# Mutating a nanobody against an Actinomycetota protein

The target is an unannotated protein from Actinomycetota, possibly a single domain of it.

Target: MHDFYIMCFMSSFLESSEDLPSWTFFSNHAHVLVCVAKQPDMRLGDIARRVGIRERTVHRIIQDLSESGYITILKDGRNNVYEVNLNRPLRHPLESDHDIRAVISPLLKKSKSS

Starting nanobody, numbered sequentially: EVQLVESGGGVVQPGGSLRLSCAASGSLASLEGVYWYRQAAGIERELIATINSFGYPYYVDSVKGRFTISRDNSENTMYLQMNSLRAEDTGLYYCAAYQSTRGGNYYYWGQGTLVTVSS

Backbone model:
């Protein structure tokens, strides 16, 4: 009851809070790739909010992706600028006949100006 | 191996426009990223714009809203449309490209084209 009153009041002024699913088909490594492909200078905090993970976890994922050759980080003084390397094979043996392009490209094709 | 050749530099008044071109000798579609850098006298070369293979761009704050990067894979050419030019935009403009392969990472640079913004 108490929490219901708070939610109703907040609904009249704000959209509901973020509610991410308990599981997804793609890992958070793939989600981070999507973020930086769409906005190459996205800040770690913004990536964290969009993916729904801690900023420290985003930092570790970026390190994993860079060390495995899936991204290149272009330092621009105070900003990271990311480049996604699409011609890298997927890591799992069930997936290794395909490049990361097969995963990321379908998620990015719905961009329209309007 | 890819060769990059810039063109379109010149002298223009403040507030004017220029369009730079960068022609690639190889397939532009095989490149993960394409870039414009600029270098003013006495200053380190700085990245000013990128565009990835999905068409998502990046711009440094000093050129946002004035410059537009694009690529035309069918003509193997990259462009930088520069509008509302300022004296501070004077410098040597380089195009660059990045290619990641299983055998290594390759960076290609053009020779540069000079842009002078002066009255």
């Amino acid at each position: 009851m108490h929490d219901f009153y708070i939610m109703c009041f907040m609904s009249s002024f704000l959209e509901s809070s973020e509610d991410l699913p308990s599981w997804t088909f793609f890992s958070n490594h793939a989600h981070v790739l999507v973020c930086v492909a769409k906005q190459p200078d996205m800040r770690l905090g913004d990536i964290a909010r969009r993916v729904g993970i801690r900023e420290r976890t985003v930092h570790r994922i970026i390190q994993d992706l860079s060390e495995s050759g899936y991204i290149t980080i272009l330092k621009d003084g105070r900003n990271n600028v990311y480049e996604v390397n699409l011609n890298r094979p997927l890591r799992h043996p069930l997936e290794s006949d395909h490049d990361i392009r097969a995963v990321i490209s379908p998620l990015l094709k719905k961009s329209k100006s309007s | 191996e890819v060769q990059l050749v810039e063109s379109g530099g010149g002298v223009v008044q403040p507030g004017g426009s220029l369009r730079l071109s960068c022609a690639a000798s190889g397939s532009l579609a095989s490149l993960e990223g394409v870039y414009w850098y600029r270098q003013a006298a006495g200053i380190e070369r700085e990245l000013i714009a990128t565009i990835n293979s999905f068409g998502y761009p990046y711009y440094v704050d000093s050129v946002k809203g004035r410059f537009t990067i694009s690529r035309d894979n069918s003509e193997n050419t990259m462009y930088l449309q520069m509008n509302s030019l300022r004296a501070e935009d004077t410098g040597l403009y380089y195009c660059a490209a990045y290619q990641s392969t299983r055998g290594g990472n390759y960076y290609y640079w053009g020779q540069g084209t000079l842009v002078t913004v002066s009255s």

Every structure and outcome here is computed, and none has been measured in an assay.

## Round 1: Y98R

Tyr98, in the binder's CDR3, hydrogen-bonds to target Thr72 and rests against Glu83. Is Y98R harmful or helpful to the complex?

Prediction: Helpful, by a large margin, and this becomes the running best.

Arg98 forms a salt bridge with target Glu83 and a hydrogen bond to Asn85, while binder Asn105 takes over the bond to Thr72. Binder Glu32 also gains contact with target Leu86. A long, positive hydrogen-bond donor probably suits this acidic, polar patch.

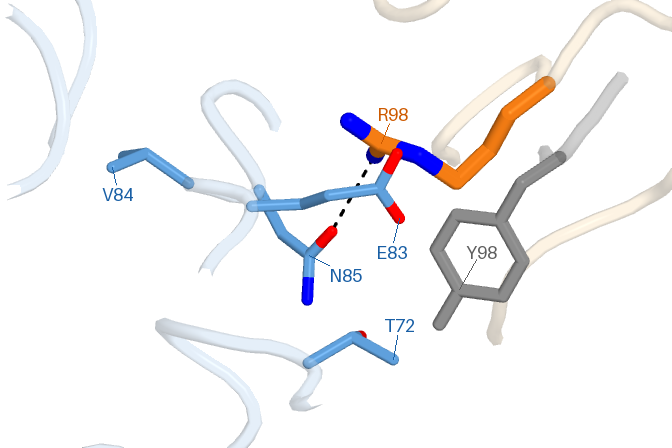
Y98R beside target Thr72, Glu83, Val84 and Asn85, with the old side chain gray, the new one orange and target residues blue. These views use one predicted model apiece and draw its polar contacts as dashes; only those that persist from model to model count as bonds in the text.

## Round 2: R98T

Binder Arg98 now links target Glu83 and Asn85. Is R98T worth making?

Prediction: Probably not, as binding is expected to fall. Arg98 stays.

Threonine only grazes target Asn85 and loses Glu83. It seems too short to span the patch.

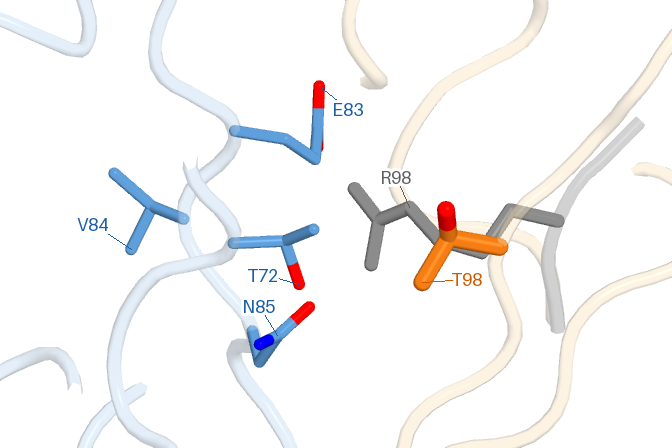
R98T with target Thr72, Glu83, Val84 and Asn85.

## Round 3: G55N/Y58N/G104A/N105V

In CDR2, Gly55 has no steady contact and Tyr58 lies against target Pro40, Asp41 and Val81. In CDR3, Gly104 brushes target Arg88 and Asn105 bonds to target Thr72. What would you expect from mutating all four?

Prediction: Expect much weaker binding. The running best stands.

Binder Asn58 loses target Val81, Val105 gives up the Thr72 bond, and Asn55 and Ala104 make no lasting contact. Losing the aromatic ring may matter, but the mutations cannot be judged separately.

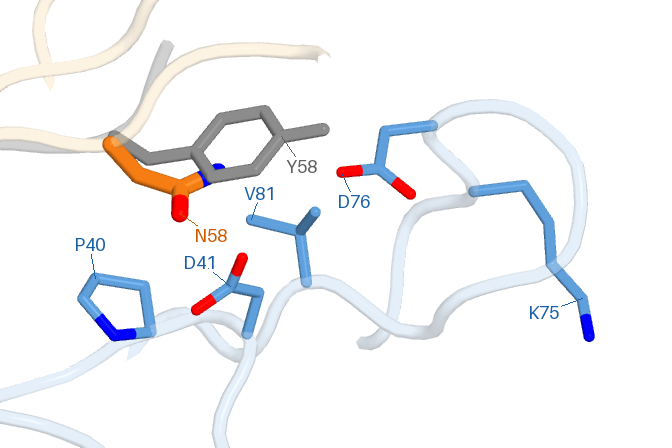
Y58N with target Pro40, Asp41, Lys75, Asp76 and Val81.

## Round 4: Y35V

Tyr35, in CDR1, leans on target Glu83 and hydrogen-bonds to it. Gain, loss or no change from Y35V?

Prediction: Essentially no change, and Tyr35 is kept.

Valine only skims target Leu74 and Glu83, while binder Arg98 adds contacts with target Thr72 and the Val84 backbone. These may offset the lost bond.

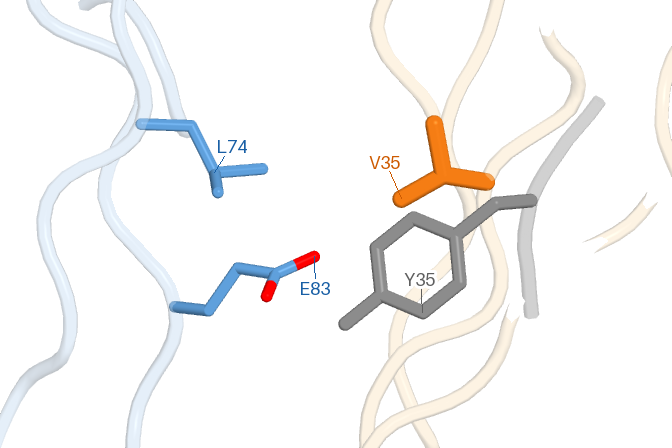
Y35V with target Leu74 and Glu83.

## Round 5: G33N

Gly33, in CDR1, makes no consistent contact with the target. How does G33N affect affinity?

Prediction: Modelled affinity increases, and G33N joins the running best.

Asn33 settles against target Glu83. Binder Tyr56 and Arg98 gain hydrogen bonds to the target backbone at Leu108 and Val84, respectively, although binder Glu32 and Asn105 each lose a bond. The benefit may come from filling space beside Glu83 or from these wider adjustments.

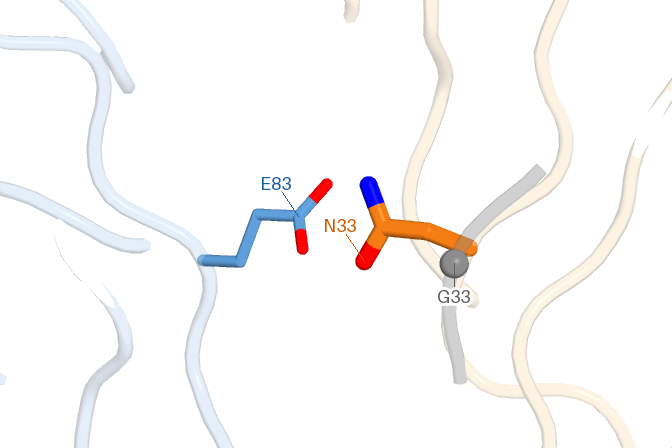
G33N with target Glu83.

## Round 6: S53E

Ser53, in CDR2, just reaches target Arg101. Does the nanobody bind better with S53E?

Prediction: No, computed binding is about the same. The running best is unchanged.

Glu53 forms a salt bridge with target Arg101, while binder Arg98 sits less snugly against target Glu83. The new charge pair may only repay the cost of shedding its water.

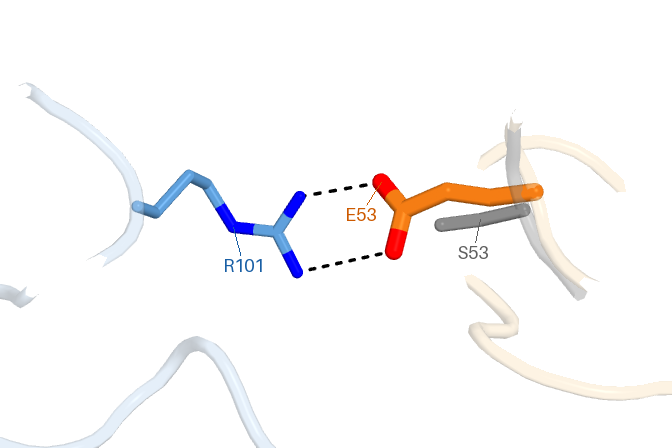
S53E with target Arg101.

## Round 7: N52D

Asn52, in CDR2, hydrogen-bonds to the backbone of target Ala37. Does N52D help or harm the complex?

Prediction: It harms it, so Asn52 stays.

Asp52 loses the bond and hardly meets Ala37. The likely reason is that an amide can donate a hydrogen bond to a backbone carbonyl, whereas a charged carboxylate cannot.

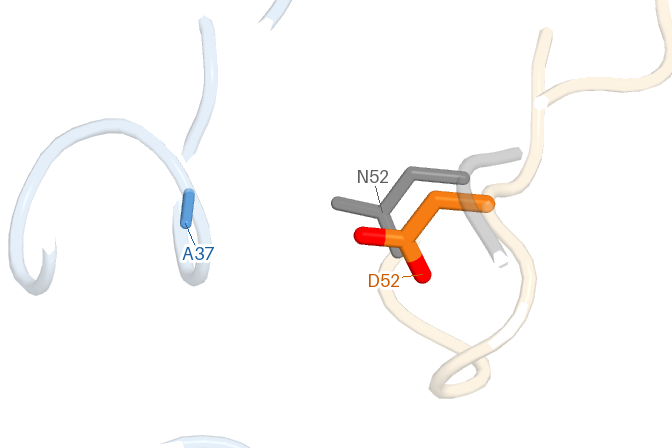
N52D with target Ala37.

## Round 8: S53E/P57Y/Q99R/Y106L

In CDR2, Ser53 and Pro57 lightly touch target Arg101 and Pro40, respectively. In CDR3, Gln99 and Tyr106 have no steady partner on the target. Is this combination worth making?

Prediction: Probably, yes. A gain in binding is expected, and all four mutations enter the running best.

Glu53 pairs with target Arg101 in place of binder Glu32, which now hydrogen-bonds to target Leu86 and Asn87. Binder Tyr58 bonds to target Asp76. The new Tyr57 and Arg99 make only glancing contacts, and Leu106 has no steady one. S53E alone is neutral, so the other mutations presumably contribute, but their own contacts do not show how.

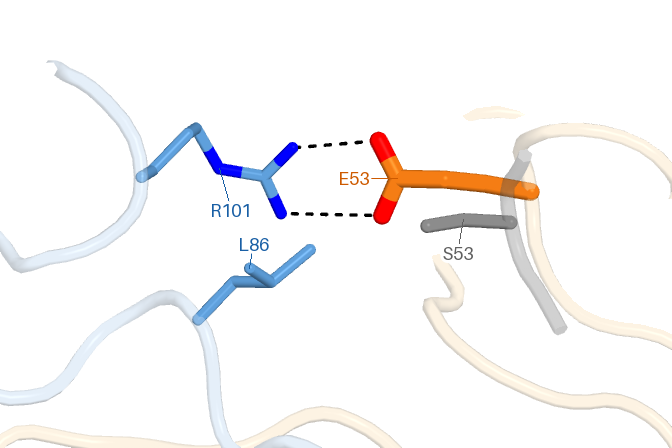
S53E with target Leu86 and Arg101.

## Round 9: G55N/Y56H/N105S/Y107D

In CDR2, the Gly55 backbone bonds to target Lys110. Binder Tyr56 nestles among target Ala37, Lys38, Leu108 and Lys110, bonding to the Leu108 backbone. In CDR3, Asn105 bonds to target Thr72, and Tyr107 grazes target Thr72 and Glu83. What would you expect from these mutations together?

Prediction: Expect far weaker binding. None is carried forward.

His56 keeps target Ala37 and Lys38 but loses Leu108 and Lys110, and the other new residues have no stable contacts. Binder Arg98 also loses its bonds to target Val84 and Asn85. The damage may be spread over both loops.

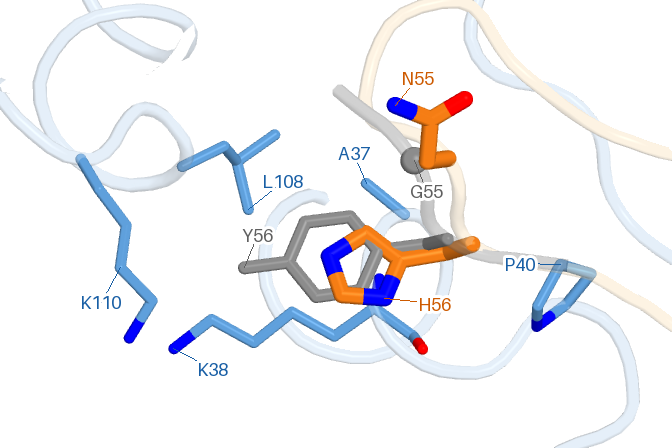
G55N/Y56H with target Ala37, Lys38, Pro40, Leu108 and Lys110.

## Round 10: R98H

Binder Arg98 holds its salt bridge to target Glu83 and bonds to Asn85 and the Val84 backbone. Gain, loss or no change from R98H?

Prediction: No real change. The running best keeps arginine.

His98 hydrogen-bonds to both target Glu83 and Asn85. Tyrosine and threonine do not, which suggests that engaging both partners matters more than a formal salt bridge, although histidine is tested in a different background.

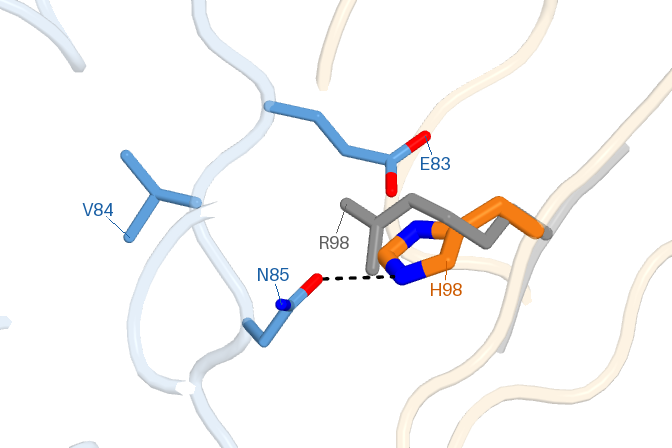
R98H with target Glu83, Val84 and Asn85.

## Round 11: L31A

Leu31, in CDR1, has no lasting contact with the target. What does L31A do to affinity?

Prediction: There is no discernible effect on computed affinity, and Leu31 remains.

Alanine also stays clear, while binder Tyr58 shifts its hydrogen bond from target Asp76 to Lys75. Position 31 appears to lie outside the interface.

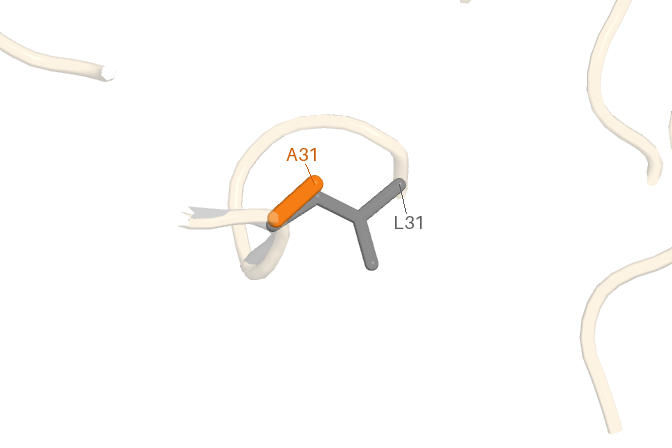
L31A, with no target residue near enough to draw.

## Round 12: E53G/Y57F/Y58H/S100K

In CDR2, Glu53 pairs with target Arg101, Tyr57 brushes target Pro40, and Tyr58 covers target Pro40, Asp41, Asp76 and Val81. Ser100, in CDR3, touches target Asn85 and hydrogen-bonds to Leu86 and Asn87. Does the nanobody bind better with all four replaced?

Prediction: No, modelled binding is much worse. The set is dropped.

Gly53 loses the salt bridge, while Phe57 and His58 keep most of the earlier contacts. Lys100 loses serine's hydrogen bonds and brings a positive charge near target Arg101. That makes S100K a plausible cause, though it is not tested alone.

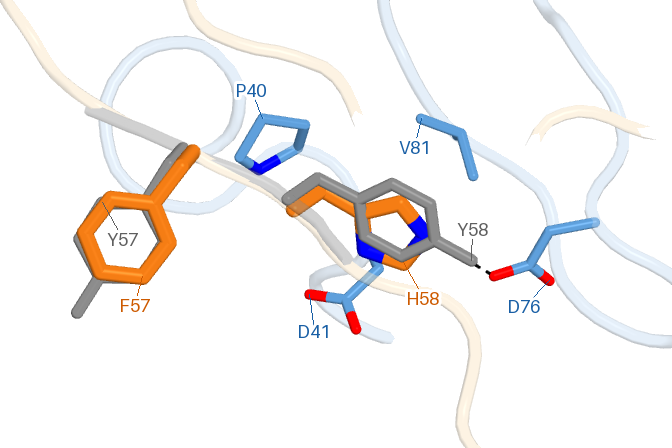
Y57F/Y58H with target Pro40, Asp41, Asp76 and Val81.

## Round 13: Y58F

Binder Tyr58 adds a hydrogen bond with target Asp76 to its ring contacts. Is Y58F, which removes the hydroxyl, harmful or helpful?

Prediction: Neither; it is roughly neutral. Tyr58 is retained.

Phenylalanine loses target Asp76 but still lies against Pro40, Asp41 and Val81. The ring probably does most of the work.

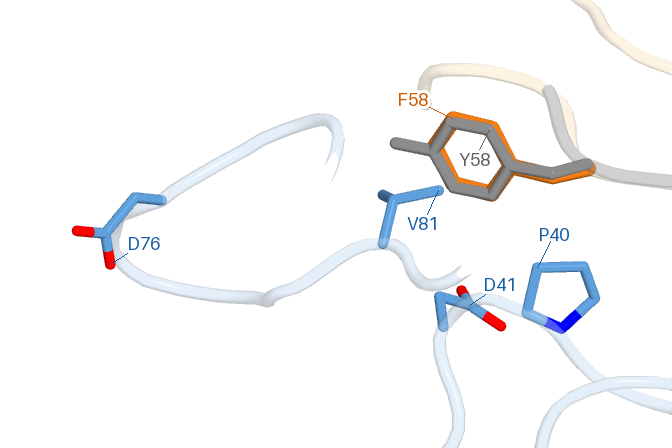
Y58F with target Pro40, Asp41, Asp76 and Val81.

## Round 14: Y57L

Binder Tyr57 makes only slight contact with target Pro40. Is Y57L worth it?

Prediction: Not for binding, where no change is expected. Tyr57 stays.

Leucine touches Pro40 just as lightly, and binder Gly55 loses its bond to target Lys110. An aromatic ring seems unnecessary at this peripheral position.

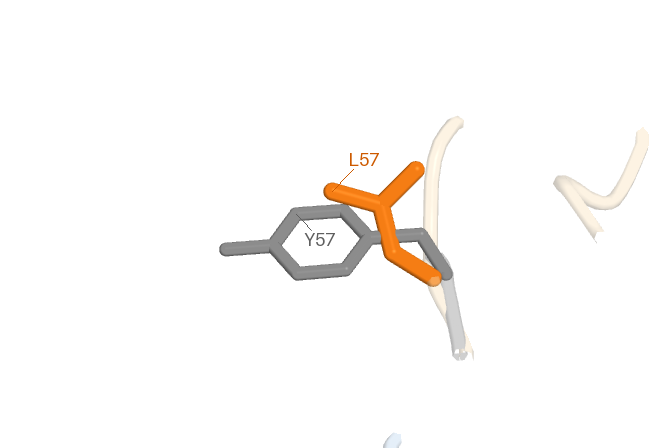
Y57L, with no target residue close enough to show.

## Round 15: Y58W

Binder Tyr58 sits over target Pro40, Asp41 and Val81 and bonds to Asp76. What would you expect from the larger ring of Y58W?

Prediction: Expect roughly unchanged binding. The running best holds.

Tryptophan keeps the first three contacts and trades target Asp76 for Lys75. This surface appears to accept several aromatic rings without rewarding extra size.

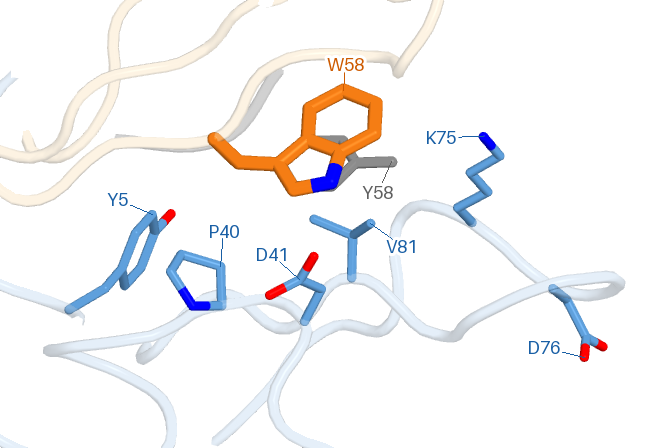
Y58W with target Tyr5, Pro40, Asp41, Lys75, Asp76 and Val81.

## Round 16: N52Q

Binder Asn52 bonds to the target backbone at Ala37. How does lengthening it with N52Q affect affinity?

Prediction: Modelled affinity is much the same, and Asn52 is kept.

Gln52 bonds instead to the backbone of target Tyr82 and meets Pro40 and Glu83. Unlike aspartate, it retains an amide donor, which may explain why it is tolerated.

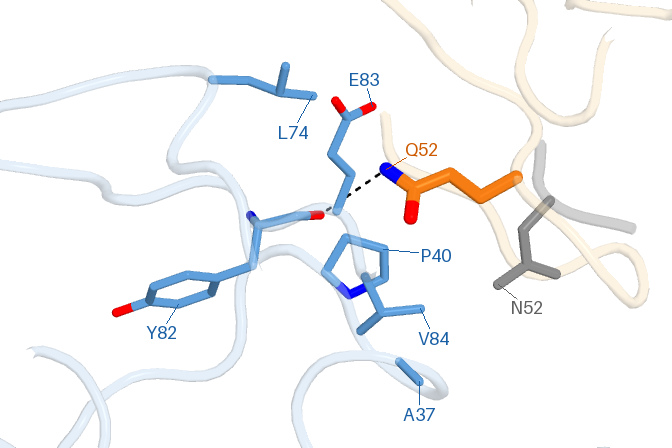
N52Q with target Ala37, Pro40, Leu74, Tyr82, Glu83 and Val84.

## The final design: G33N/S53E/P57Y/Y98R/Q99R/Y106L

The overall best comes from round 8 and is predicted to bind far better than the start, with a confidently modelled interface.

Final nanobody: EVQLVESGGGVVQPGGSLRLSCAASGSLASLENVYWYRQAAGIERELIATINEFGYYYYVDSVKGRFTISRDNSENTMYLQMNSLRAEDTGLYYCAARRSTRGGNLYYWGQGTLVTVSS

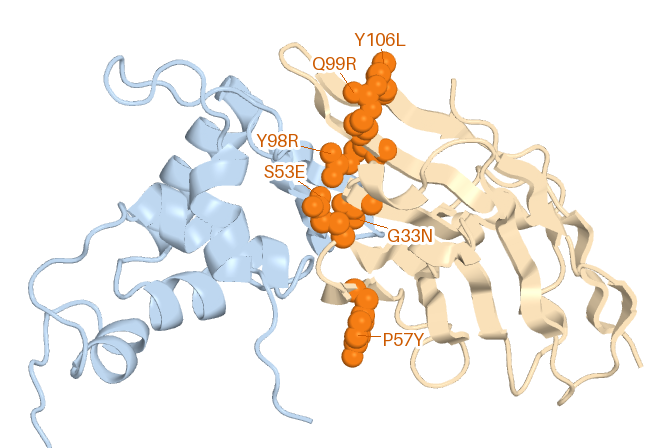
The final complex, with the target pale blue, the binder pale orange and side chains that differ from the start as orange spheres.

## What this target wants from a binder

The predictions favor a side chain at binder position 98 that bonds to both target Glu83 and Asn85, as arginine and histidine do. They also favor asparagine over glycine at 33, an amide at 52, and tyrosine, phenylalanine or tryptophan at 58, over target Pro40 and Val81. Binder positions 31, 35 and 57 tolerate the smaller side chains tried.

Binder Phe54 and Tyr56 supply aromatic contact around target Leu108, the small, polar Ser100 bonds to target Leu86 and Asn87, and Glu53 faces target Arg101. The evidence here is weaker: Phe54 is never varied, Tyr56 and Ser100 change only in groups, and Glu53 alone is neutral.

The predictions disfavor threonine or a return to tyrosine at 98, and aspartate at 52. They also weigh against combinations that remove the ring at 58, shrink it at 56, or put a positive charge at 100 beside target Arg101.